Researcher: The target is methionine--tRNA ligase: MTFEEILPGLKDKKKYVRTGWGGAENYVQLFDTIEQNGVALEVTPYFLINVSGEGEGFSMWSPTACDVLATDWVEVHD

The starting minibinder is: HNYLREAERIARIVAEVVRRARGRGGLRFLARSLRYQARRAVRAARKLDADPDSEGLRSNVRDLRATVLSQLQRLIRQLENQ

In silico complex, binder last:
Amino acid sequence: MTFEEILPGLKDKKKYVRTGWGGAENYVQLFDTIEQNGVALEVTPYFLINVSGEGEGFSMWSPTACDVLATDWVEVHD
Amino acid sequence: HNYLREAERIARIVAEVVRRARGRGGLRFLARSLRYQARRAVRAARKLDADPDSEGLRSNVRDLRATVLSQLQRLIRQLENQ
Repeated sequence: MTFEEILPGLKDKKKYVRTGWGGAENYVQLFDTIEQNGVALEVTPYFLINVSGEGEGFSMWSPTACDVLATDWVEVHD
Repeated sequence: HNYLREAERIARIVAEVVRRARGRGGLRFLARSLRYQARRAVRAARKLDADPDSEGLRSNVRDLRATVLSQLQRLIRQLENQ
């Protein structure tokens, strides 16, 4: 799938990954809240990437031009 | 210009600065994100090294380098404030 094709699903907080990454990346997901002292606050939407291995967890992620032009996006299902 | 050698040098600097951030709870997310971005930049530079005429791959390496350097400067600044 292209980035244009996955963008509606990203806005619906679905999970996507590029098959061409060939690394420890599990998925990218959109978030629009943060927790501050136990309180959820709405914020401008942002992306996190879930990564396996050393340093496992969420990291900040932004698409490069290469990611935006890529065609190897696939949905990650639970 | 050797983007792979540069990316590997930057990744070594990132690793050292991330080590200095260990045990600093307020910096944990920034340090983890920076470590990931440095690994991503090296991987992108390896792809460019294997296909050096690709403008798309070169642009990707430059974008990731800018991201890593920006986040590295932010982490260093926050370490200096502690």

Modeller: Every structure and outcome here is a computed prediction, unconfirmed by experiment.

Researcher: Would you expect Gly56 to Ile with Asp63 to Gln to loosen the binder's hold?

Modeller: No, the predicted hold tightens, and this mutant becomes the working design. On the binder's third helix, Gln63 keeps the aspartate's contact with target Thr64 and adds a hydrogen bond to the backbone of target Ala65. Ile56 grazes target Cys66, where glycine had no steady contact. Either substitution could be responsible.

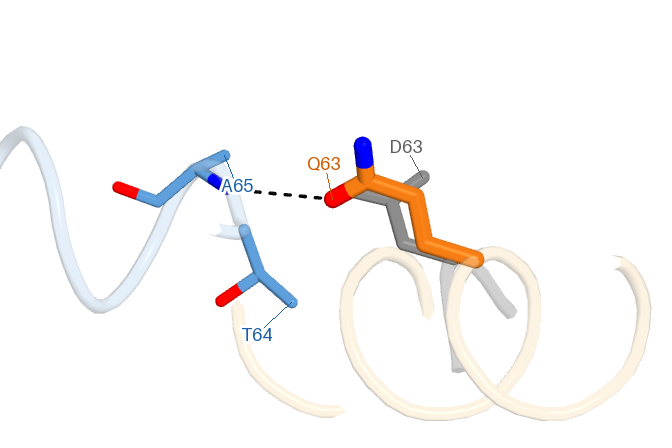
Asp63 to Gln beside target Thr64 and Ala65, with the old side chain gray, the new one orange and target residues blue. Dashes in these pictures mark polar contacts in a single prediction; the text counts only contacts that most of the models share.

Researcher: Would Phe29 to Gln with Arg32 to Lys strengthen the grip?

Modeller: No, the modelled grip weakens. On the binder's second helix, Phe29 rests against target Leu48, Ser59 and Met60, whereas glutamine only brushes target Phe58. Lys32 keeps arginine's hydrogen bond to the backbone of target Glu56 but loses target Gly57. Binder Ser33 also lets go of target Met60, suggesting a wider disturbance.

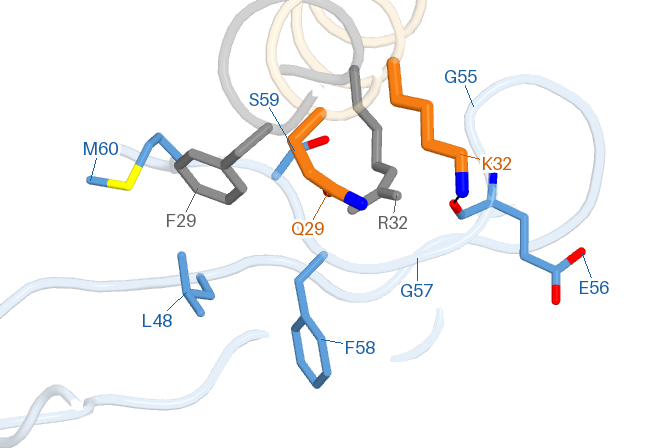
Phe29 to Gln and Arg32 to Lys, with target Leu48 and Gly55 through Met60.

Researcher: How does the mutant with Phe29 to Leu and Leu30 to Val compare with the working design?

Modeller: It is predicted to bind more weakly. Leu29 also trades the ring's packing for a glancing contact with target Phe58, and Val30 loses a light touch on target Met60. Hydrophobicity alone may not replace the broad aromatic ring, though neither mutant isolates position 29.

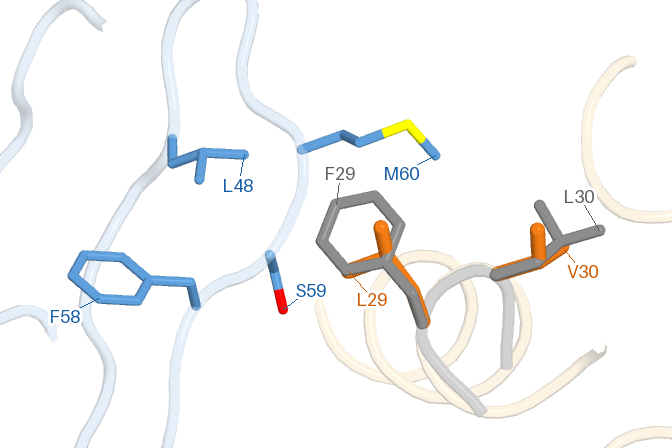
Phe29 to Leu and Leu30 to Val, with target Leu48, Phe58, Ser59 and Met60.

Researcher: Describe the change in predicted affinity from Gln37 to Asn with Thr67 to Ile.

Modeller: Predicted affinity rises sharply, and both join the working design. The shorter Asn37 keeps glutamine's hydrogen bond to the backbone of target Met60. Ile67 skims target Ser62, where threonine had no stable partner, while binder Asn60 stops packing against target Thr64. These small shifts don't explain so large a gain.

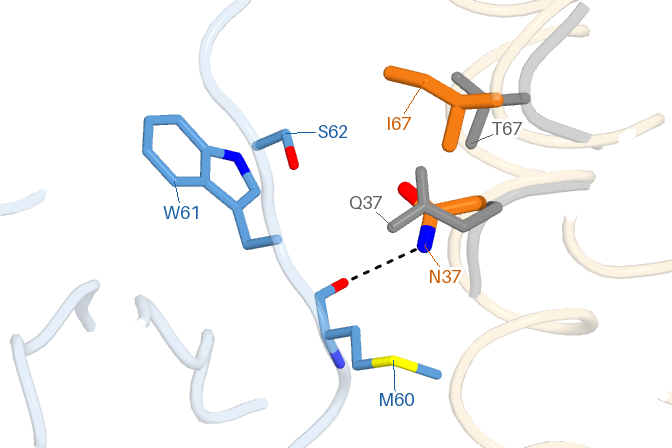
Gln37 to Asn and Thr67 to Ile, with target Met60, Trp61 and Ser62.

Researcher: Is the binder improved by Tyr36 to Trp with Gln63 to Phe?

Modeller: It appears not; predicted binding is far worse, with no reliable placement. Binder Tyr36 lies against target Glu25, Ile49, Val51 and Ser59 and hydrogen-bonds to that glutamate. Tryptophan may be too bulky there, and phenylalanine cannot make binder Gln63's side-chain hydrogen bond.

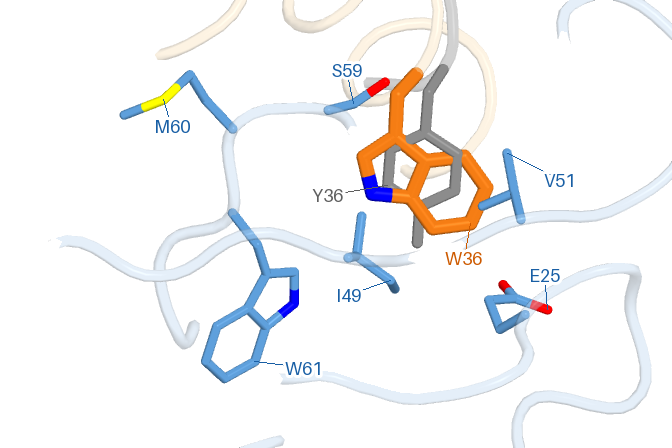
Tyr36 to Trp, with target Glu25, Ile49, Val51 and Ser59.

Researcher: Is Arg40 to Glu with Arg43 to Trp bad news for binding?

Modeller: Yes, very bad news in the prediction, which leaves the pose uncertain. Binder Arg40 forms a salt bridge with target Asp67, leans on target Trp61 and hydrogen-bonds to the backbone of target Ser62. Binder Arg43 pairs with target Glu25. Neither replacement offers those acids a positive charge, a likely cause.

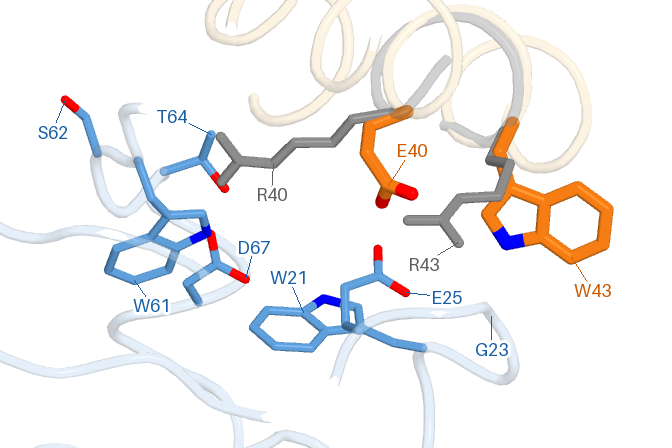
Arg40 to Glu and Arg43 to Trp, overlaid on the working design's pose, with target Glu25, Trp61 and Asp67.

Researcher: Would you expect Ile56 to Trp to loosen the hold?

Modeller: Yes, the computed hold loosens. Isoleucine only brushes target Cys66 and Leu69, while tryptophan packs against both and target Ala65. The contacts don't explain the loss, but they show that touching more surface need not help.

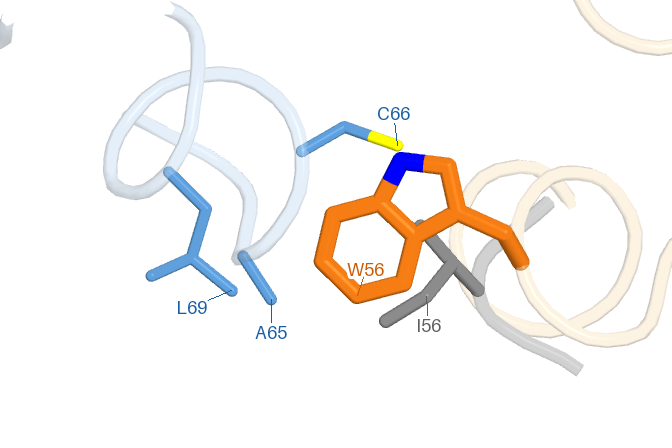
Ile56 to Trp, with target Ala65, Cys66 and Leu69.

Researcher: Would Tyr36 to Arg with Ile56 to Gly strengthen the grip?

Modeller: No, the predicted grip weakens greatly, and no trustworthy pose emerges. Arginine could in principle pair with target Glu25, but probably covers the nonpolar target Ile49 and Val51 less well than tyrosine. Glycine also removes the side chain that brushed target Cys66 and Leu69.

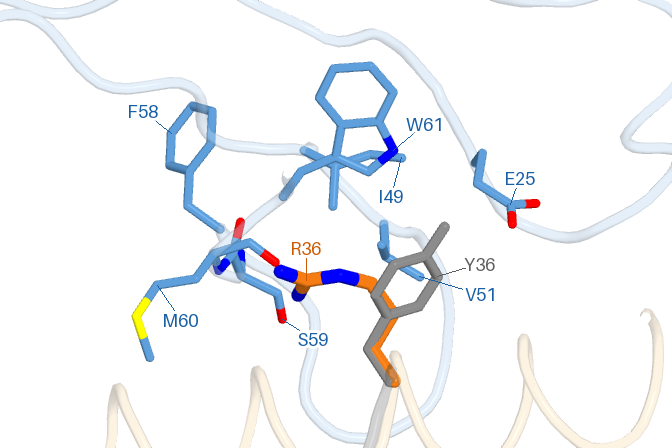
Tyr36 to Arg, overlaid on the working design's pose, with target Glu25, Ile49 and Val51.

Researcher: How does the mutant with Asn37 to Leu and Arg43 to Tyr compare with the working design?

Modeller: It is expected to bind far more weakly. Leu37 loses the hydrogen bond to target Met60, Tyr43 loses the salt bridge to target Glu25, and binder Arg40 comes off target Trp61. A new hydrogen bond from binder Lys47 to the backbone of target Gly20 apparently cannot compensate.

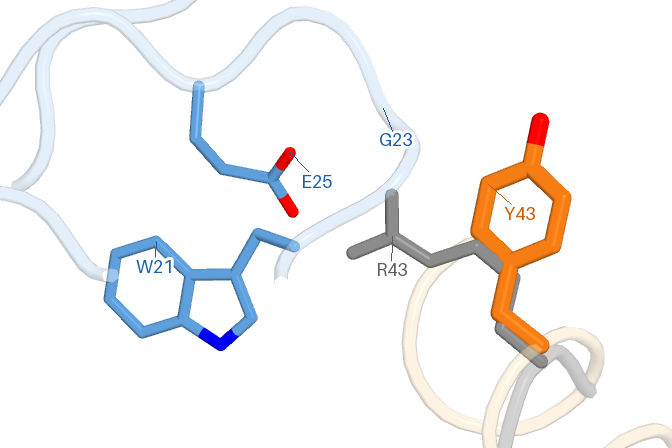
Arg43 to Tyr, with target Trp21, Gly23 and Glu25.

Researcher: What happens to predicted affinity with Tyr36 to Arg and Asn60 to Arg?

Modeller: Predicted affinity falls steeply, and the binder's placement is unresolved. Besides the tyrosine ring, this removes binder Asn60, which hydrogen-bonds to target Thr64 and sits against target Cys66. Long, charged side chains may suit neither site.

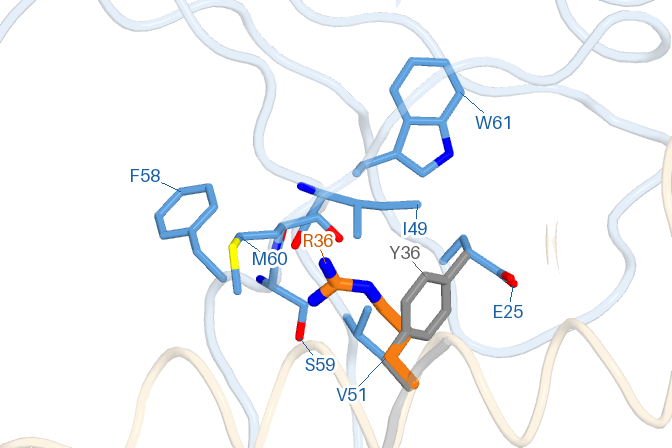
Tyr36 to Arg, superimposed on the working design's pose, with target Glu25, Ile49, Val51 and Ser59.

Researcher: Is the binder improved by Arg40 to Ala with Arg43 to Lys?

Modeller: It appears not; modelled binding is much worse, without a dependable pose. Alanine cannot bridge to target Asp67 and offers target Trp61 little surface. Lysine keeps a positive charge for target Glu25, but that seems insufficient with both arginines gone.

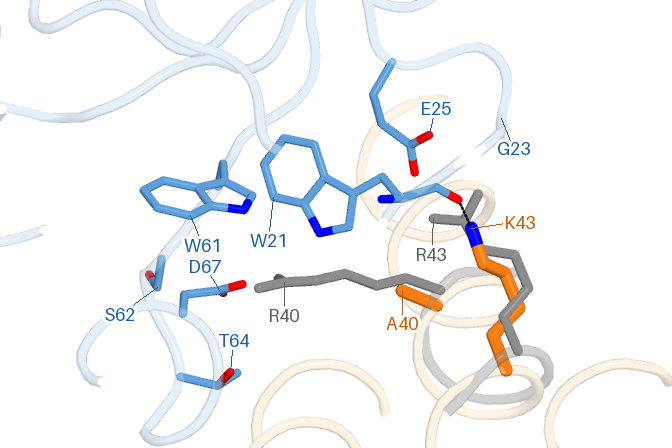
Arg40 to Ala and Arg43 to Lys, with target Glu25, Trp61, Ser62 and Asp67.

Researcher: Is Arg35 to Glu with Arg43 to Ile bad news?

Modeller: Yes, predicted binding suffers badly. Glu35 loses arginine's faint contacts with target Glu54 and Gly55, and Ile43 loses the salt bridge to target Glu25. The bridge looks the greater loss, but the charge reversal may matter too.

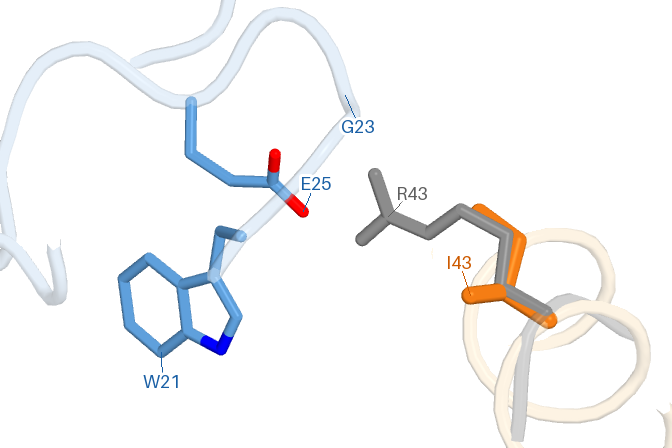
Arg43 to Ile, with target Trp21, Gly23 and Glu25.

Researcher: Would you expect Leu30 to Gln with Tyr36 to Leu to loosen the hold?

Modeller: Yes, the predicted hold loosens greatly, and the pose is in doubt. Leu36 is hydrophobic but lacks tyrosine's ring and its hydroxyl for target Glu25. Gln30 puts a polar group where leucine grazed target Met60, which may contribute.

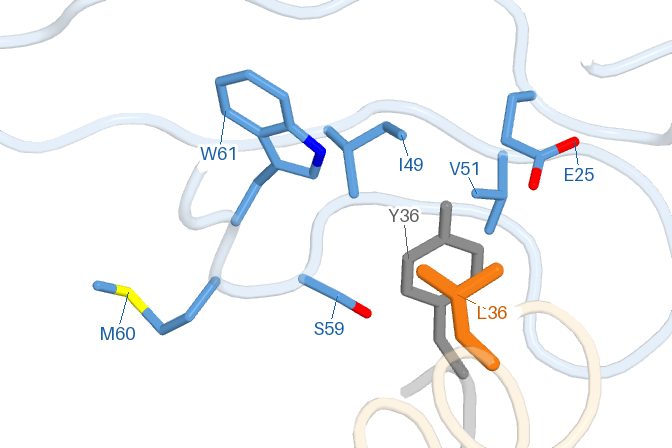
Tyr36 to Leu, with target Glu25, Ile49, Val51 and Ser59.

Researcher: Would Tyr36 to Arg with Arg43 to His strengthen the grip?

Modeller: No, the computed grip is far weaker, with no convincing bound arrangement. Both original residues engage target Glu25. Histidine is shorter than arginine and mostly neutral, and moving the positive charge to binder position 36 apparently fails to replace that partnership.

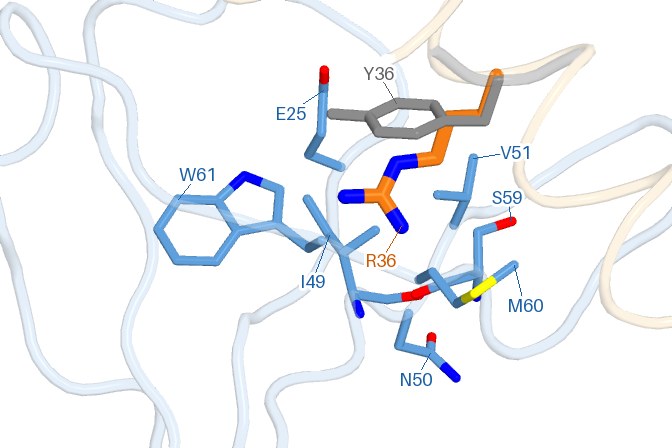
Tyr36 to Arg, set on the working design's pose, with target Glu25, Ile49, Asn50 and Val51.

Researcher: How does the mutant with Asn60 to Met and Leu64 to Ile compare with the working design?

Modeller: It is predicted to bind much more weakly. The new methionine lies against target Thr64 and Cys66 but lacks asparagine's hydrogen bond to that threonine. Binder Ile64 contacts target Thr64 as leucine did. The missing bond is a plausible cause, though isoleucine's branching could also strain the helix.

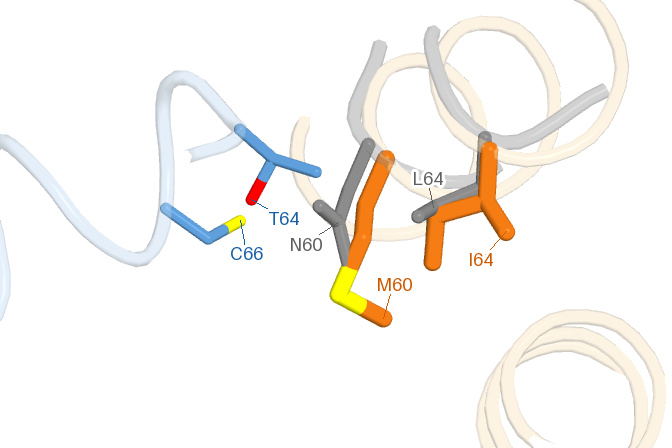
Asn60 to Met and Leu64 to Ile, with target Thr64 and Cys66.

Researcher: Describe the change in predicted affinity from Arg35 to Glu with Gln71 to Glu.

Modeller: Predicted affinity drops sharply. Where arginine skimmed the target's loop, binder Glu35 puts a negative charge near target Glu54, suggesting repulsion. Binder position 71 brushes target Met60 before and after, though its new charge could share the blame.

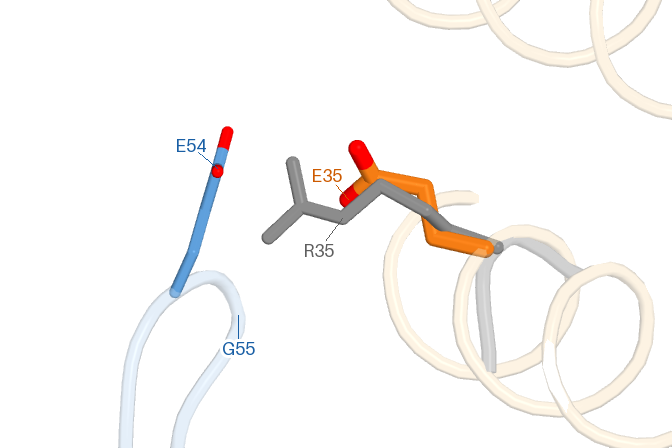
Arg35 to Glu, with target Glu54 and Gly55.

Researcher: Is the binder improved by changing its Ser59 to Ile?

Modeller: It appears so; predicted binding improves, and Ile59 joins the working design. Serine had no lasting target contact, while isoleucine just reaches target Ala65 from the third helix. A little nonpolar contact may help, though so light a touch is only a partial explanation.

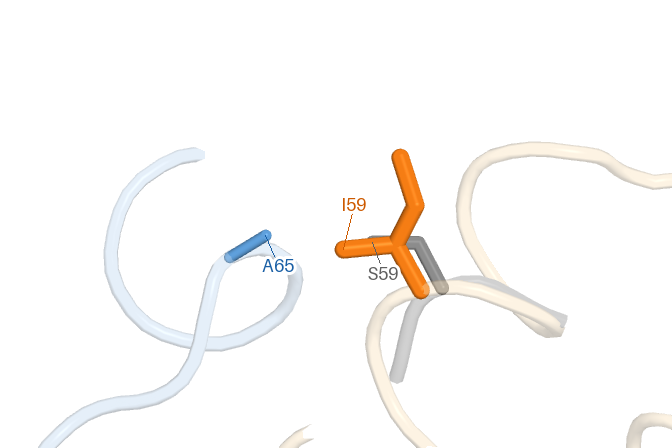
Binder Ser59 to Ile, with target Ala65.

Researcher: Is Leu30 to Met with Ser33 to Trp bad news?

Modeller: Yes, modelled binding is far poorer, and the binder cannot be placed reliably. Its small Ser33 nestles against target Ser59 and Met60, hydrogen-bonding to the latter's backbone, so tryptophan probably has no room. The effect of replacing binder Leu30, which grazes the same methionine, cannot be separated.

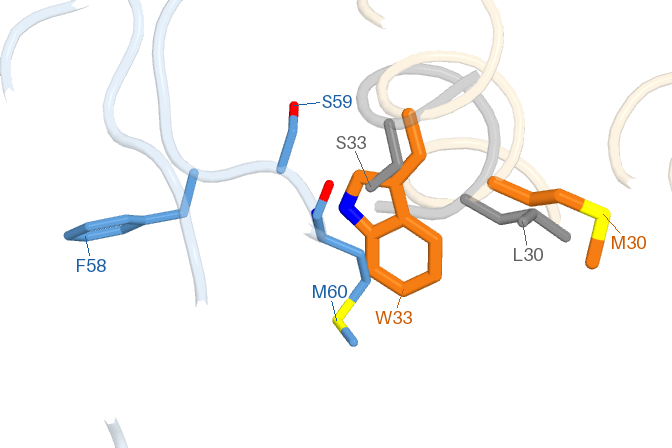
Leu30 to Met and Ser33 to Trp, with target Phe58, Ser59 and Met60.

Researcher: Would you expect Arg77 to Glu to loosen the hold?

Modeller: No, the predicted hold is about the same, and the working design keeps Arg77. Neither side chain at this third-helix position steadily contacts the target, which probably explains why reversing the charge is tolerated.

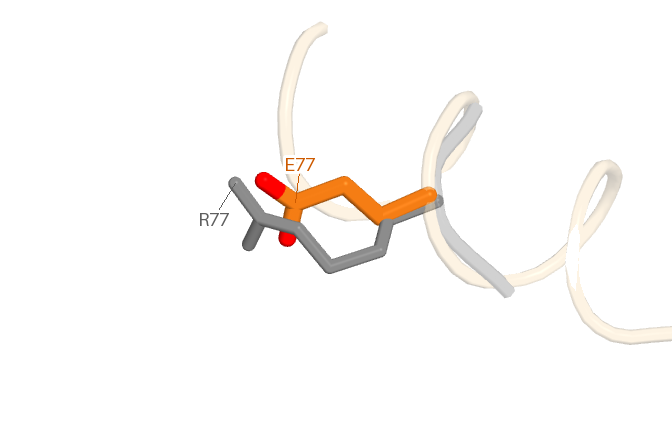
Arg77 to Glu, with no target residue near enough to draw.

Researcher: Which design is best overall?

Modeller: The one carrying Gln37 to Asn, Gly56 to Ile, Ser59 to Ile, Asp63 to Gln and Thr67 to Ile. It has a confidently modelled interface and is predicted to bind far better than the start: HNYLREAERIARIVAEVVRRARGRGGLRFLARSLRYNARRAVRAARKLDADPDSEILRINVRQLRAIVLSQLQRLIRQLENQ

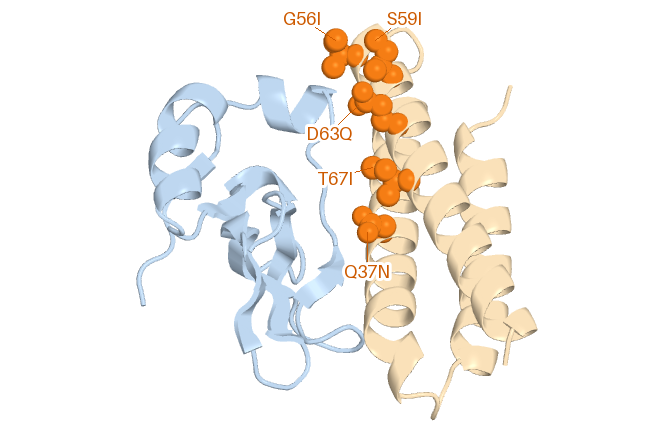
The whole final complex, with the target pale blue, the binder pale orange and side chains that differ from the start as orange spheres.

Researcher: What does this target want from a binder?

Modeller: The predictions favor a second helix with aromatic Phe29 and Tyr36 against the target's strands, a small Ser33 between them, and Arg32, Ser33 and Asn37 hydrogen-bonding to the target's backbone. Binder Arg40 and Arg43 supply positive charges for target Asp67 and Glu25.

On the binder's third helix, they favor the hydrogen-bonding amides Asn60 and Gln63 and nonpolar Leu64 around target Thr64, with isoleucines at binder positions 56, 59 and 67 along the edges.

Most substitutions come in pairs, so individual roles remain inferences. Still, the predictions argue against replacing those aromatic rings or salt-bridging arginines, trading hydrogen bonds for hydrophobic bulk, putting tryptophan at binder position 33 or 56, or placing an acid beside target Glu54.